# Fitting a helical minibinder to a DUF3850 domain

A loop on the target, a bacterial DUF3850 domain-containing protein, presents a tyrosine whose ring offers a nonpolar face and whose hydroxyl can form hydrogen bonds. The starting design, an 86-residue minibinder of three helices, lays its first helix against this ring and extends over nearby strands and loops.

Target sequence: MIHALKTEPAYFEASAAGIKGFEVRKNDRPYSPGDYVALNEWNGERYTGKCTLHKIVYILSDPEYCKEGYIILGLEPCAIRTRGEMQEPIPCNRGVPVYER

Starting binder sequence: SEEELEEEVEVIRIIVNQVMSHLLELYEESPDEEVARELLDMSRELMRRYNDFLDNPEDEELKDSLLRFIIYIIEKVNEIVREMQQ

This is the structural model for those sequences.
């Protein structure tokens, strides 16, 4: 599965830089080791369009260490990472870059 | 609701955009024609499934088909990048 999560800009930047390797989240969906997380930057009003992808490699759910109803996701970065600005003149289809041979 | 659907479409577009952008980057860096062809084939199939989803965003089967293919790409790219680092 891919779990899409809203992420505050400061946490997003830390995760994208490889400094922050975990997420503290409500256990409100079926997180499982081997699933993927898409961290989508959310500025409080809208998605900024930035995304970084991670694999769940560990889940801490012990109530001694986690607030009730919360878990900690241990994340490993995917080889697919945040790219810089999209380039033009690469053709776009519905806002997504495309390229031709 | 329409708002929830619109948000889901936006979230999926952002994920697809990230995956496509990185496939382009890897294509530019690809070490040989076989890797380059594989990257192009994945990007074409991703775009096809994304367009199908956009045409019928209420269709859960199209959404699931797109997301499963994104997972396939993520795993395949991990393999490609690992091999390039050997």
């Amino acid at each position: 599965m891919i779990h899409a999560l809203k992420t505050e800009p400061a946490y997003f930047e830390a995760s994208a830089a490889g400094i922050k390797g975990f997420e503290v989240r409500k256990n409100d969906r079926p997180y499982s080791p081997g699933d993927y997380v898409a961290l989508n930057e959310w500025n409080g009003e809208r998605y900024t369009g930035k995304c970084t992808l991670h694999k769940i490699v560990y889940i801490l759910s012990d109530p001694e260490y986690c607030k009730e109803g919360y878990i900690i996701l241990g994340l490993e970065p995917c080889a697919i990472r945040t790219r810089g600005e999209m380039q033009e003149p690469i053709p776009c289809n519905r806002g997504v870059p495309v390229y031709e041979r | 609701s329409e708002e929830e659907l619109e948000e889901e479409v936006e979230v999926i577009r952002i994920i697809v955009n990230q995956v496509m952008s990185h496939l382009l980057e890897l294509y530019e860096e690809s070490p040989d024609e076989e890797v380059a062809r594989e990257l192009l084939d994945m990007s074409r199939e991703l775009m096809r499934r994304y367009n199908d989803f956009l045409d019928n965003p209420e269709d859960e089967e199209l959404k699931d088909s797109l997301l499963r293919f994104i997972i396939y790409i993520i795993e395949k790219v991990n393999e490609i990048v690992r091999e390039m680092q050997q």

All structures and binding outcomes here are computed, not measured. Each candidate carries one substitution in the binder and is compared with the template, the best design so far.

## 1. Ser43 to Ile

After Ser43 is changed to Ile, predicted affinity is far lower. In helix 2, the serine packs against target Tyr99 and hydrogen bonds to it. Isoleucine is bulkier and lacks the hydroxyl, either of which could matter, but the candidate's placement is too uncertain to show its contacts.

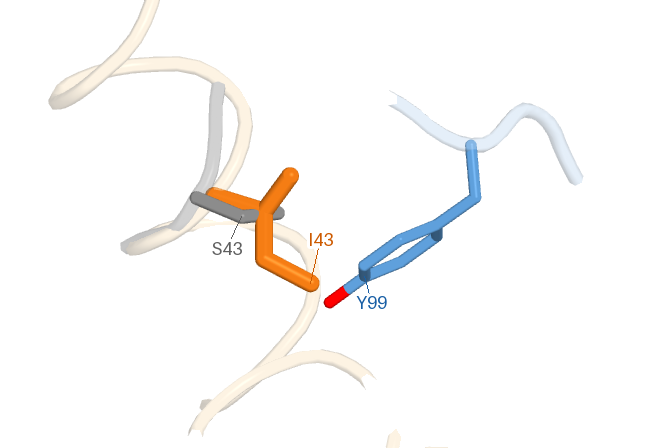
Ser43 to Ile, overlaid on the template's pose near target Tyr99, with the old side chain gray, the new one orange and target residues blue. Dashes in these pictures mark polar contacts in a single prediction; the text counts only contacts that most of the models share.

## 2. Glu7 to Ala

Following the Glu7 to Ala substitution, the complex shows impaired binding in the model. This helix 1 glutamate forms a salt bridge with target Lys6 and both hydrogen bonds to and packs against the loop tyrosine, target Tyr47. Short, uncharged alanine keeps none of these contacts, which probably explains the loss.

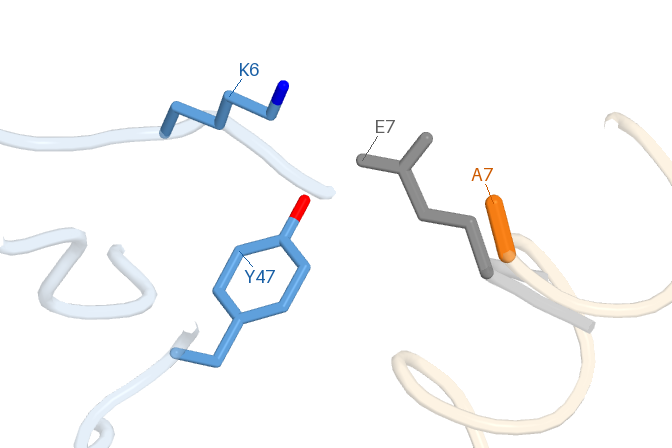
Glu7 to Ala, with target Lys6 and Tyr47.

## 3. Leu40 to Pro

For Leu40 to Pro, the computed verdict is little difference. The leucine, in helix 2, has no consistent target contact at this stage. Proline touches target Tyr99, and binder Arg44 meets target Val96. Proline's tendency to disrupt helices may offset these additions, and Leu40 stays.

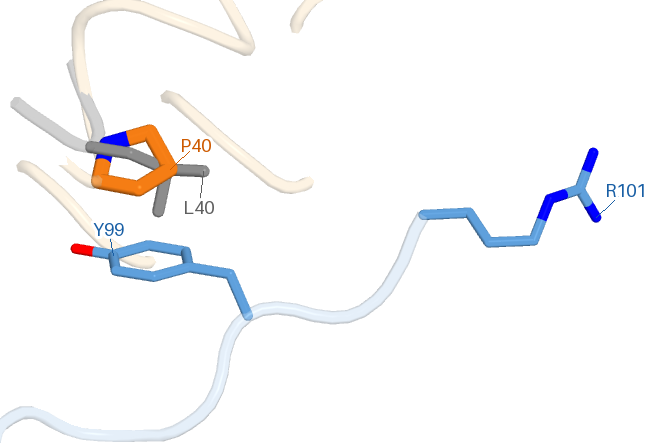
Leu40 to Pro, with target Tyr99 and Arg101.

## 4. Met47 to Arg

Met47 to Arg gives a better predicted binder. From helix 2, methionine only grazes target Pro97, whereas arginine packs against target Val98. Binder Tyr50 also gains a hydrogen bond to the backbone of target Arg94. A long side chain with a polar tip plausibly suits this loop, which offers both nonpolar side chains and backbone groups. Arg47 joins the template.

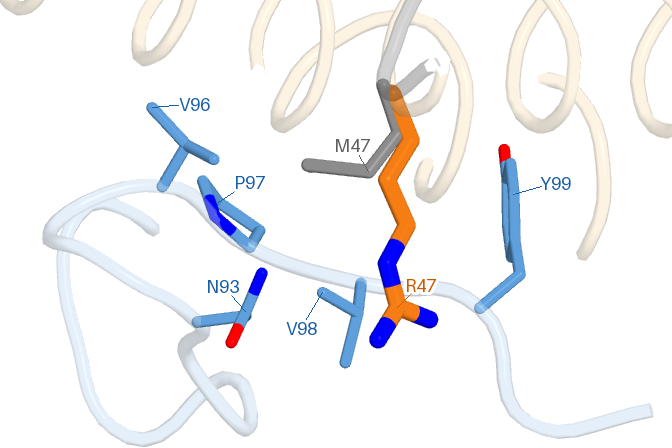
Met47 to Arg, with target Asn93, Val96, Pro97, Val98 and Tyr99.

## 5. Leu24 to Ser

Leu24 to Ser probably impairs binding, according to the model. Both side chains reach target Tyr99 from helix 1, but serine offers the ring much less nonpolar surface, a likely cause. Binder Glu25 also loses contact with target Arg83.

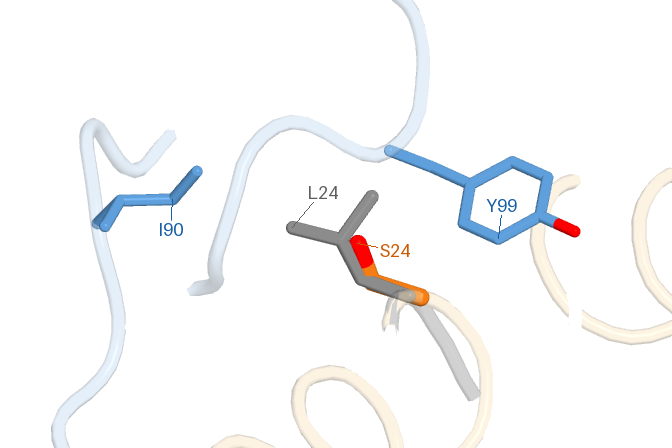
Leu24 to Ser, with target Ile90 and Tyr99.

## 6. Ile14 to Val

Once Ile14 becomes Val, binding is expected to fall sharply. The helix 1 isoleucine rests on target Tyr47 and Gly49, while valine, one carbon smaller, reaches only Gly49. The binder shifts: its Asn78 gains packing on target Ala79, but its Val16, Gln18 and Glu25 lose contacts with target Val96, Arg81 and Arg83, respectively. Isoleucine's extra reach appears to help seat the whole helix.

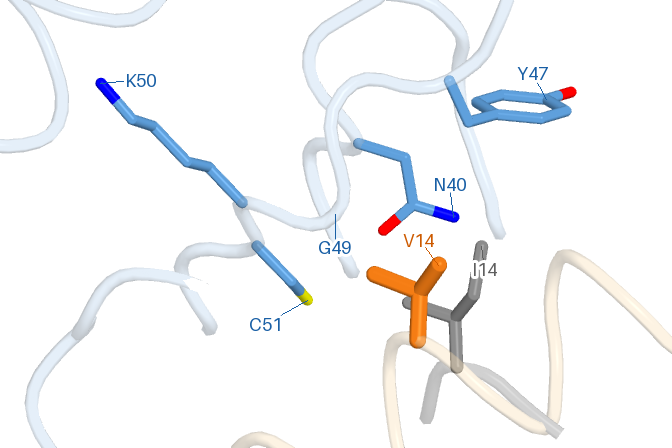
Ile14 to Val, with target Asn40, Tyr47, Gly49, Lys50 and Cys51.

## 7. Val19 to Phe

After Val19 is replaced by Phe, modelled affinity is much lower. Either residue packs against target Ile80 from helix 1. Binder Arg47 gains a hydrogen bond to the backbone of target Pro97, but binder Gln18 and Glu75 lose theirs to target Arg81 and Tyr36, and binder Ile74 leaves target Cys78. The large ring may crowd its neighbors out of place.

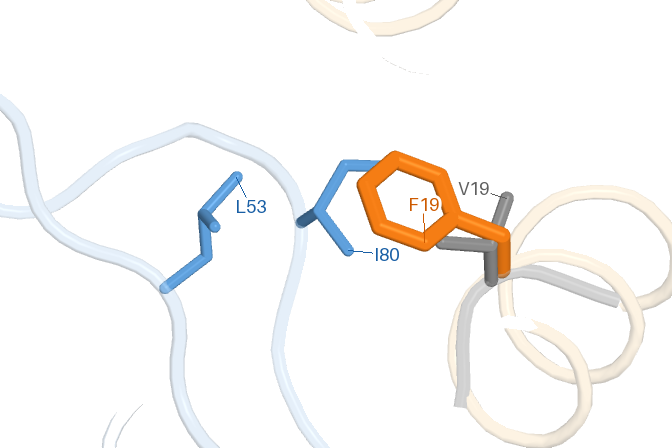
Val19 to Phe, with target Leu53 and Ile80.

## 8. Asp55 to Trp

With Asp55 changed to Trp, the complex shows weaker predicted binding. The helix 2 aspartate forms a salt bridge with target Arg94, while neutral tryptophan finds no lasting partner. The binder moves, gaining contacts with target Thr82 and Pro89 but losing helix 1 packing on target Val96, Pro97 and Tyr99. The charge pair may help hold this loop against the binder.

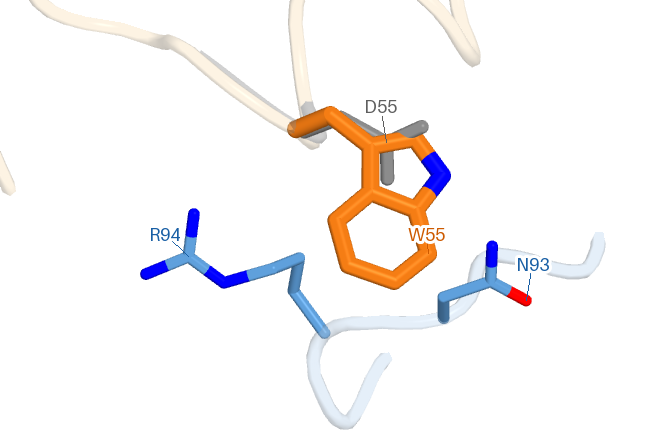
Asp55 to Trp, with the old binder overlaid on the new pose near target Asn93 and Arg94.

## 9. Ile74 to Tyr

For Ile74 to Tyr, the prediction is worse binding. Isoleucine in helix 3 packs on target Tyr36, Leu53 and Cys78. Tyrosine gives up Cys78, reaches target His54 and Lys55, and hydrogen bonds to target Glu76 and the Lys55 backbone. Elsewhere, the binder gains packing on target Ile2 and a salt bridge to Lys55, but loses packing on target Tyr99 and Ala79. Added contacts need not mean improvement, and this patch may fit a compact aliphatic residue better.

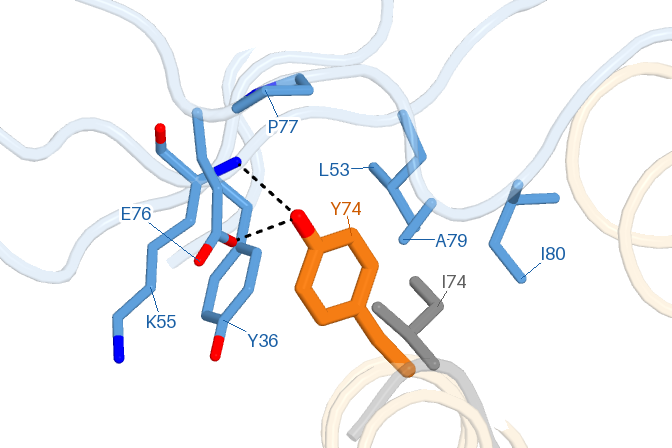
Ile74 to Tyr, with target Tyr36, Leu53, Lys55, Glu76, Pro77, Ala79 and Ile80.

## 10. Asn51 to Glu

Asn51 to Glu yields a poorer binder in the model. The helix 2 asparagine hydrogen bonds to target Asn93 and, through its own backbone, to target Arg94. Glutamate merely brushes Arg94, despite their opposite charges. Binder His22 gains contact with target Arg81, but the Tyr50 hydrogen bond from the binder disappears, as does packing on target Val96 and Pro97. The shorter, neutral amide seems to fit this loop better.

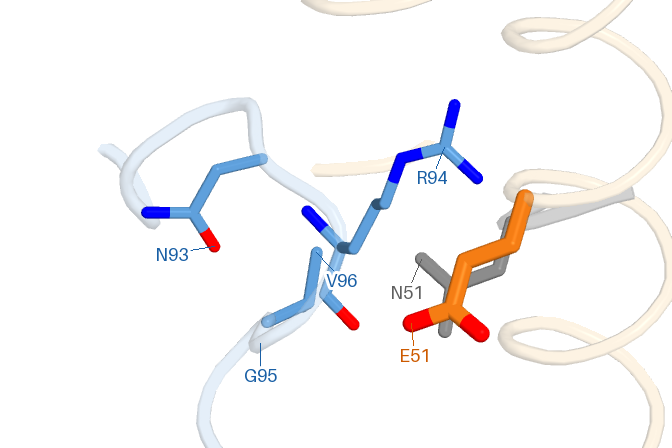
Asn51 to Glu, with target Asn93, Arg94, Gly95 and Val96.

## 11. Asp55 to His

Asp55 to His is predicted to impair binding. Like tryptophan, histidine forfeits the salt bridge to target Arg94 and makes no persistent contact. The binder again shifts, losing packing on target Val96, Pro97 and Arg83. Similar results from rings of different sizes point to the missing negative charge as the shared cause.

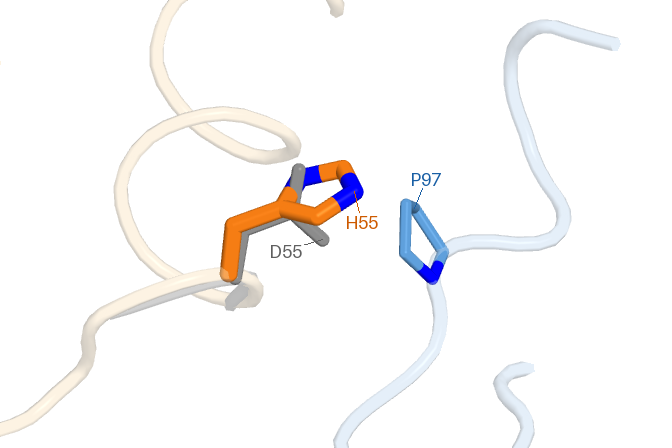
Asp55 to His, with the old binder overlaid on the new pose near target Pro97.

## 12. Glu75 to Val

Once Val replaces Glu75, binding is expected to decrease greatly. The helix 3 glutamate lies against target Tyr36 and hydrogen bonds to it. Valine, short and nonpolar, does neither. The binder repositions and its Glu25 loses target Arg83, suggesting that the Tyr36 interaction helps set its orientation.

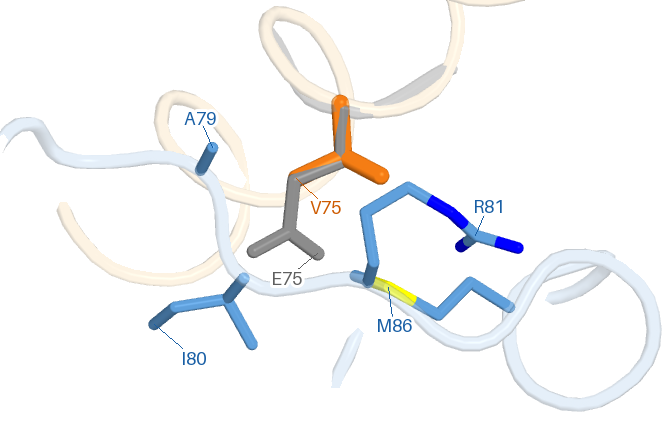
Glu75 to Val, with the old binder overlaid on the new pose near target Ala79, Ile80, Arg81 and Met86.

## 13. Leu67 to Glu

After Leu67 is changed to Glu, predicted affinity is higher. Leucine in helix 3 scarcely reaches target Ile2. Glutamate packs against target Met1 and Ile2 and hydrogen bonds to the Ile2 backbone, apparently exploiting a polar group that leucine cannot use. Binder Gln18 gains contact with target Thr82. The contact between binder Glu25 and target Arg83 is lost here too, so it seems dispensable. Glu67 joins Arg47 in the template.

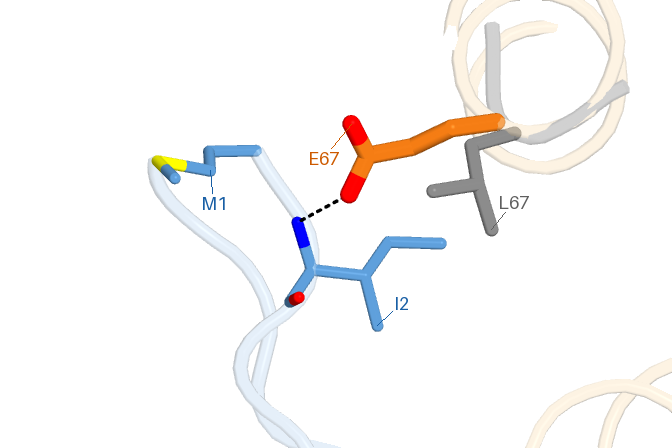
Leu67 to Glu, with target Met1 and Ile2.

## 14. Asn17 to Asp

Following the Asn17 to Asp substitution, modelled binding is weaker. The helix 1 asparagine hydrogen bonds to the backbone of target Gly95 and packs on target Pro97. Aspartate keeps neither contact, and binder Val16 and Tyr50 also lose their hold on this loop. Aspartate is similar in shape but cannot donate a side-chain hydrogen bond, which would matter if the partner is a backbone carbonyl.

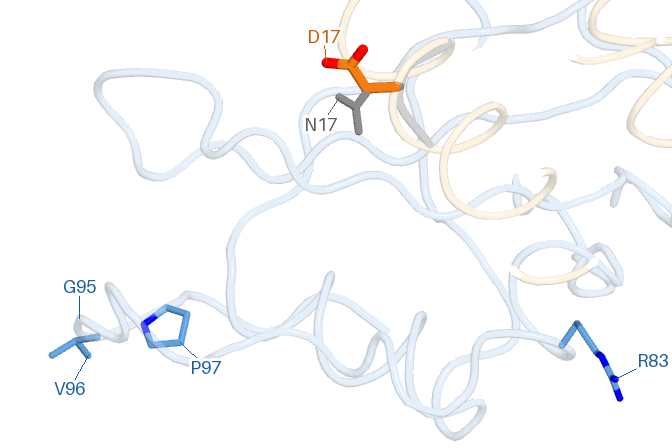
Asn17 to Asp, with target Arg83, Gly95, Val96 and Pro97.

## 15. Arg13 to Lys

For Arg13 to Lys, the model finds essentially no difference. Arginine in helix 1 touches target Gly95, while lysine retains the positive charge without a regular contact. That touch appears to contribute little, and the template keeps Arg13.

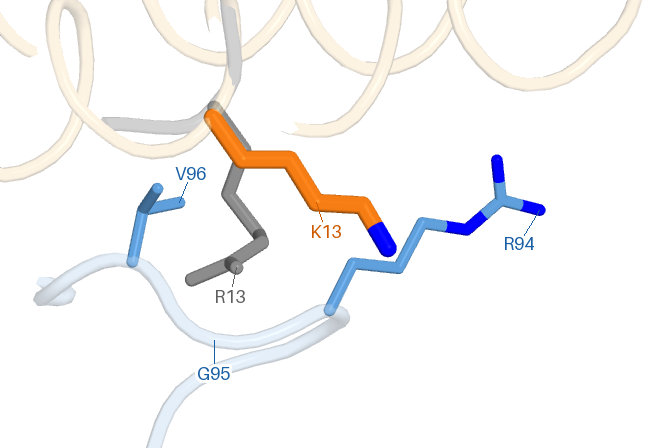
Arg13 to Lys, with target Arg94, Gly95 and Val96.

## 16. Glu67 to Val

Glu67 to Val gives a far worse predicted binder. Valine still packs on target Ile2, but loses target Met1 and the backbone hydrogen bond. Binder Gln18 leaves target Thr82, and a salt bridge between binder Glu25 and target Arg83 does not compensate. Both leucine and valine trail glutamate here, supporting the inference that this position benefits from reach and a hydrogen bond acceptor.

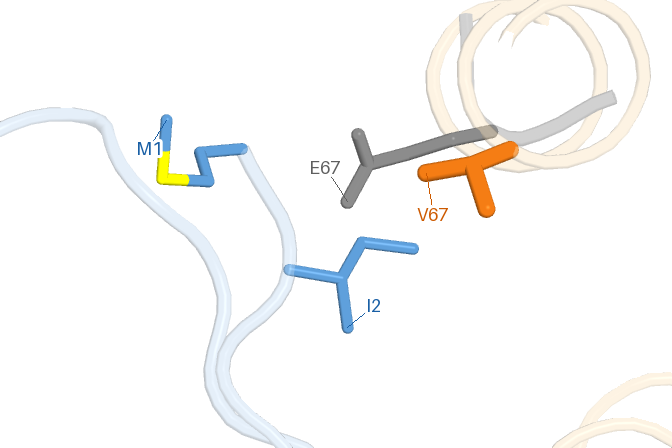
Glu67 to Val, with target Met1 and Ile2.

## 17. Ile73 to Val

Ile73 to Val probably makes little difference to computed binding. The helix 3 isoleucine only skims target Ile80, so shortening it removes a marginal contact. The template retains Ile73.

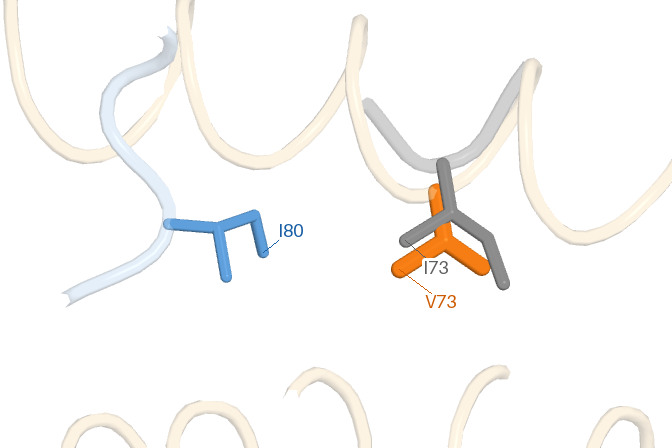
Ile73 to Val, with target Ile80.

## The final design

The best design carries Met47 to Arg and Leu67 to Glu, and is predicted to bind far better than the start. In its confidently modelled interface, binder Arg47 packs on target Val96 and hydrogen bonds to the backbones of target Asn93, Val96 and Pro97.

Final binder sequence: SEEELEEEVEVIRIIVNQVMSHLLELYEESPDEEVARELLDMSRELRRRYNDFLDNPEDEELKDSLERFIIYIIEKVNEIVREMQQ

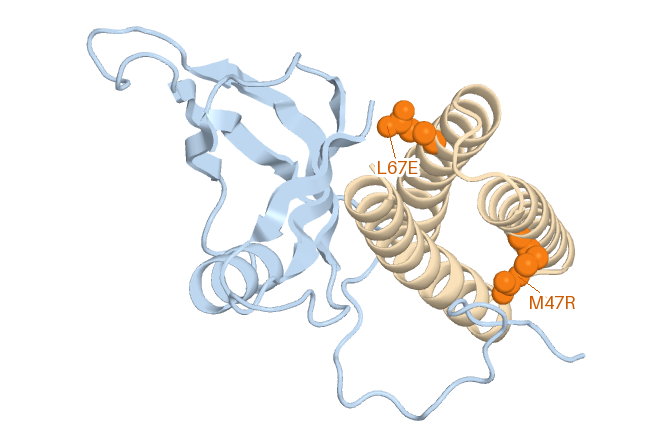
The final complex, with the target pale blue, the binder pale orange and the side chains at binder positions 47 and 67 shown as orange spheres.

## What this target wants from a binder

The predictions favor long polar side chains where the target's backbone is within reach: binder Arg47 at the loop from Asn93 to Pro97, and binder Glu67 at the N-terminus. That loop also favors neutral amides at binder positions 17 and 51 and a negative charge at 55, opposite target Arg94.

At the target's tyrosines, the models favor a mix of hydrogen bonding and packing. Binder Glu7 and Ile14 serve Tyr47, with Glu7 also pairing with target Lys6. Binder Glu75 and Ile74 serve Tyr36. Near Tyr99, leucine is preferred at binder position 24 and serine at 43.

The predictions argue against trimming binder positions 7, 14 and 24, placing aromatic rings at 19, 55 or 74, making 17 or 51 acidic, and putting branched nonpolar residues at 43, 67 or 75. Positions 13, 40 and 73 tolerate the substitutions tried, with no clear gain.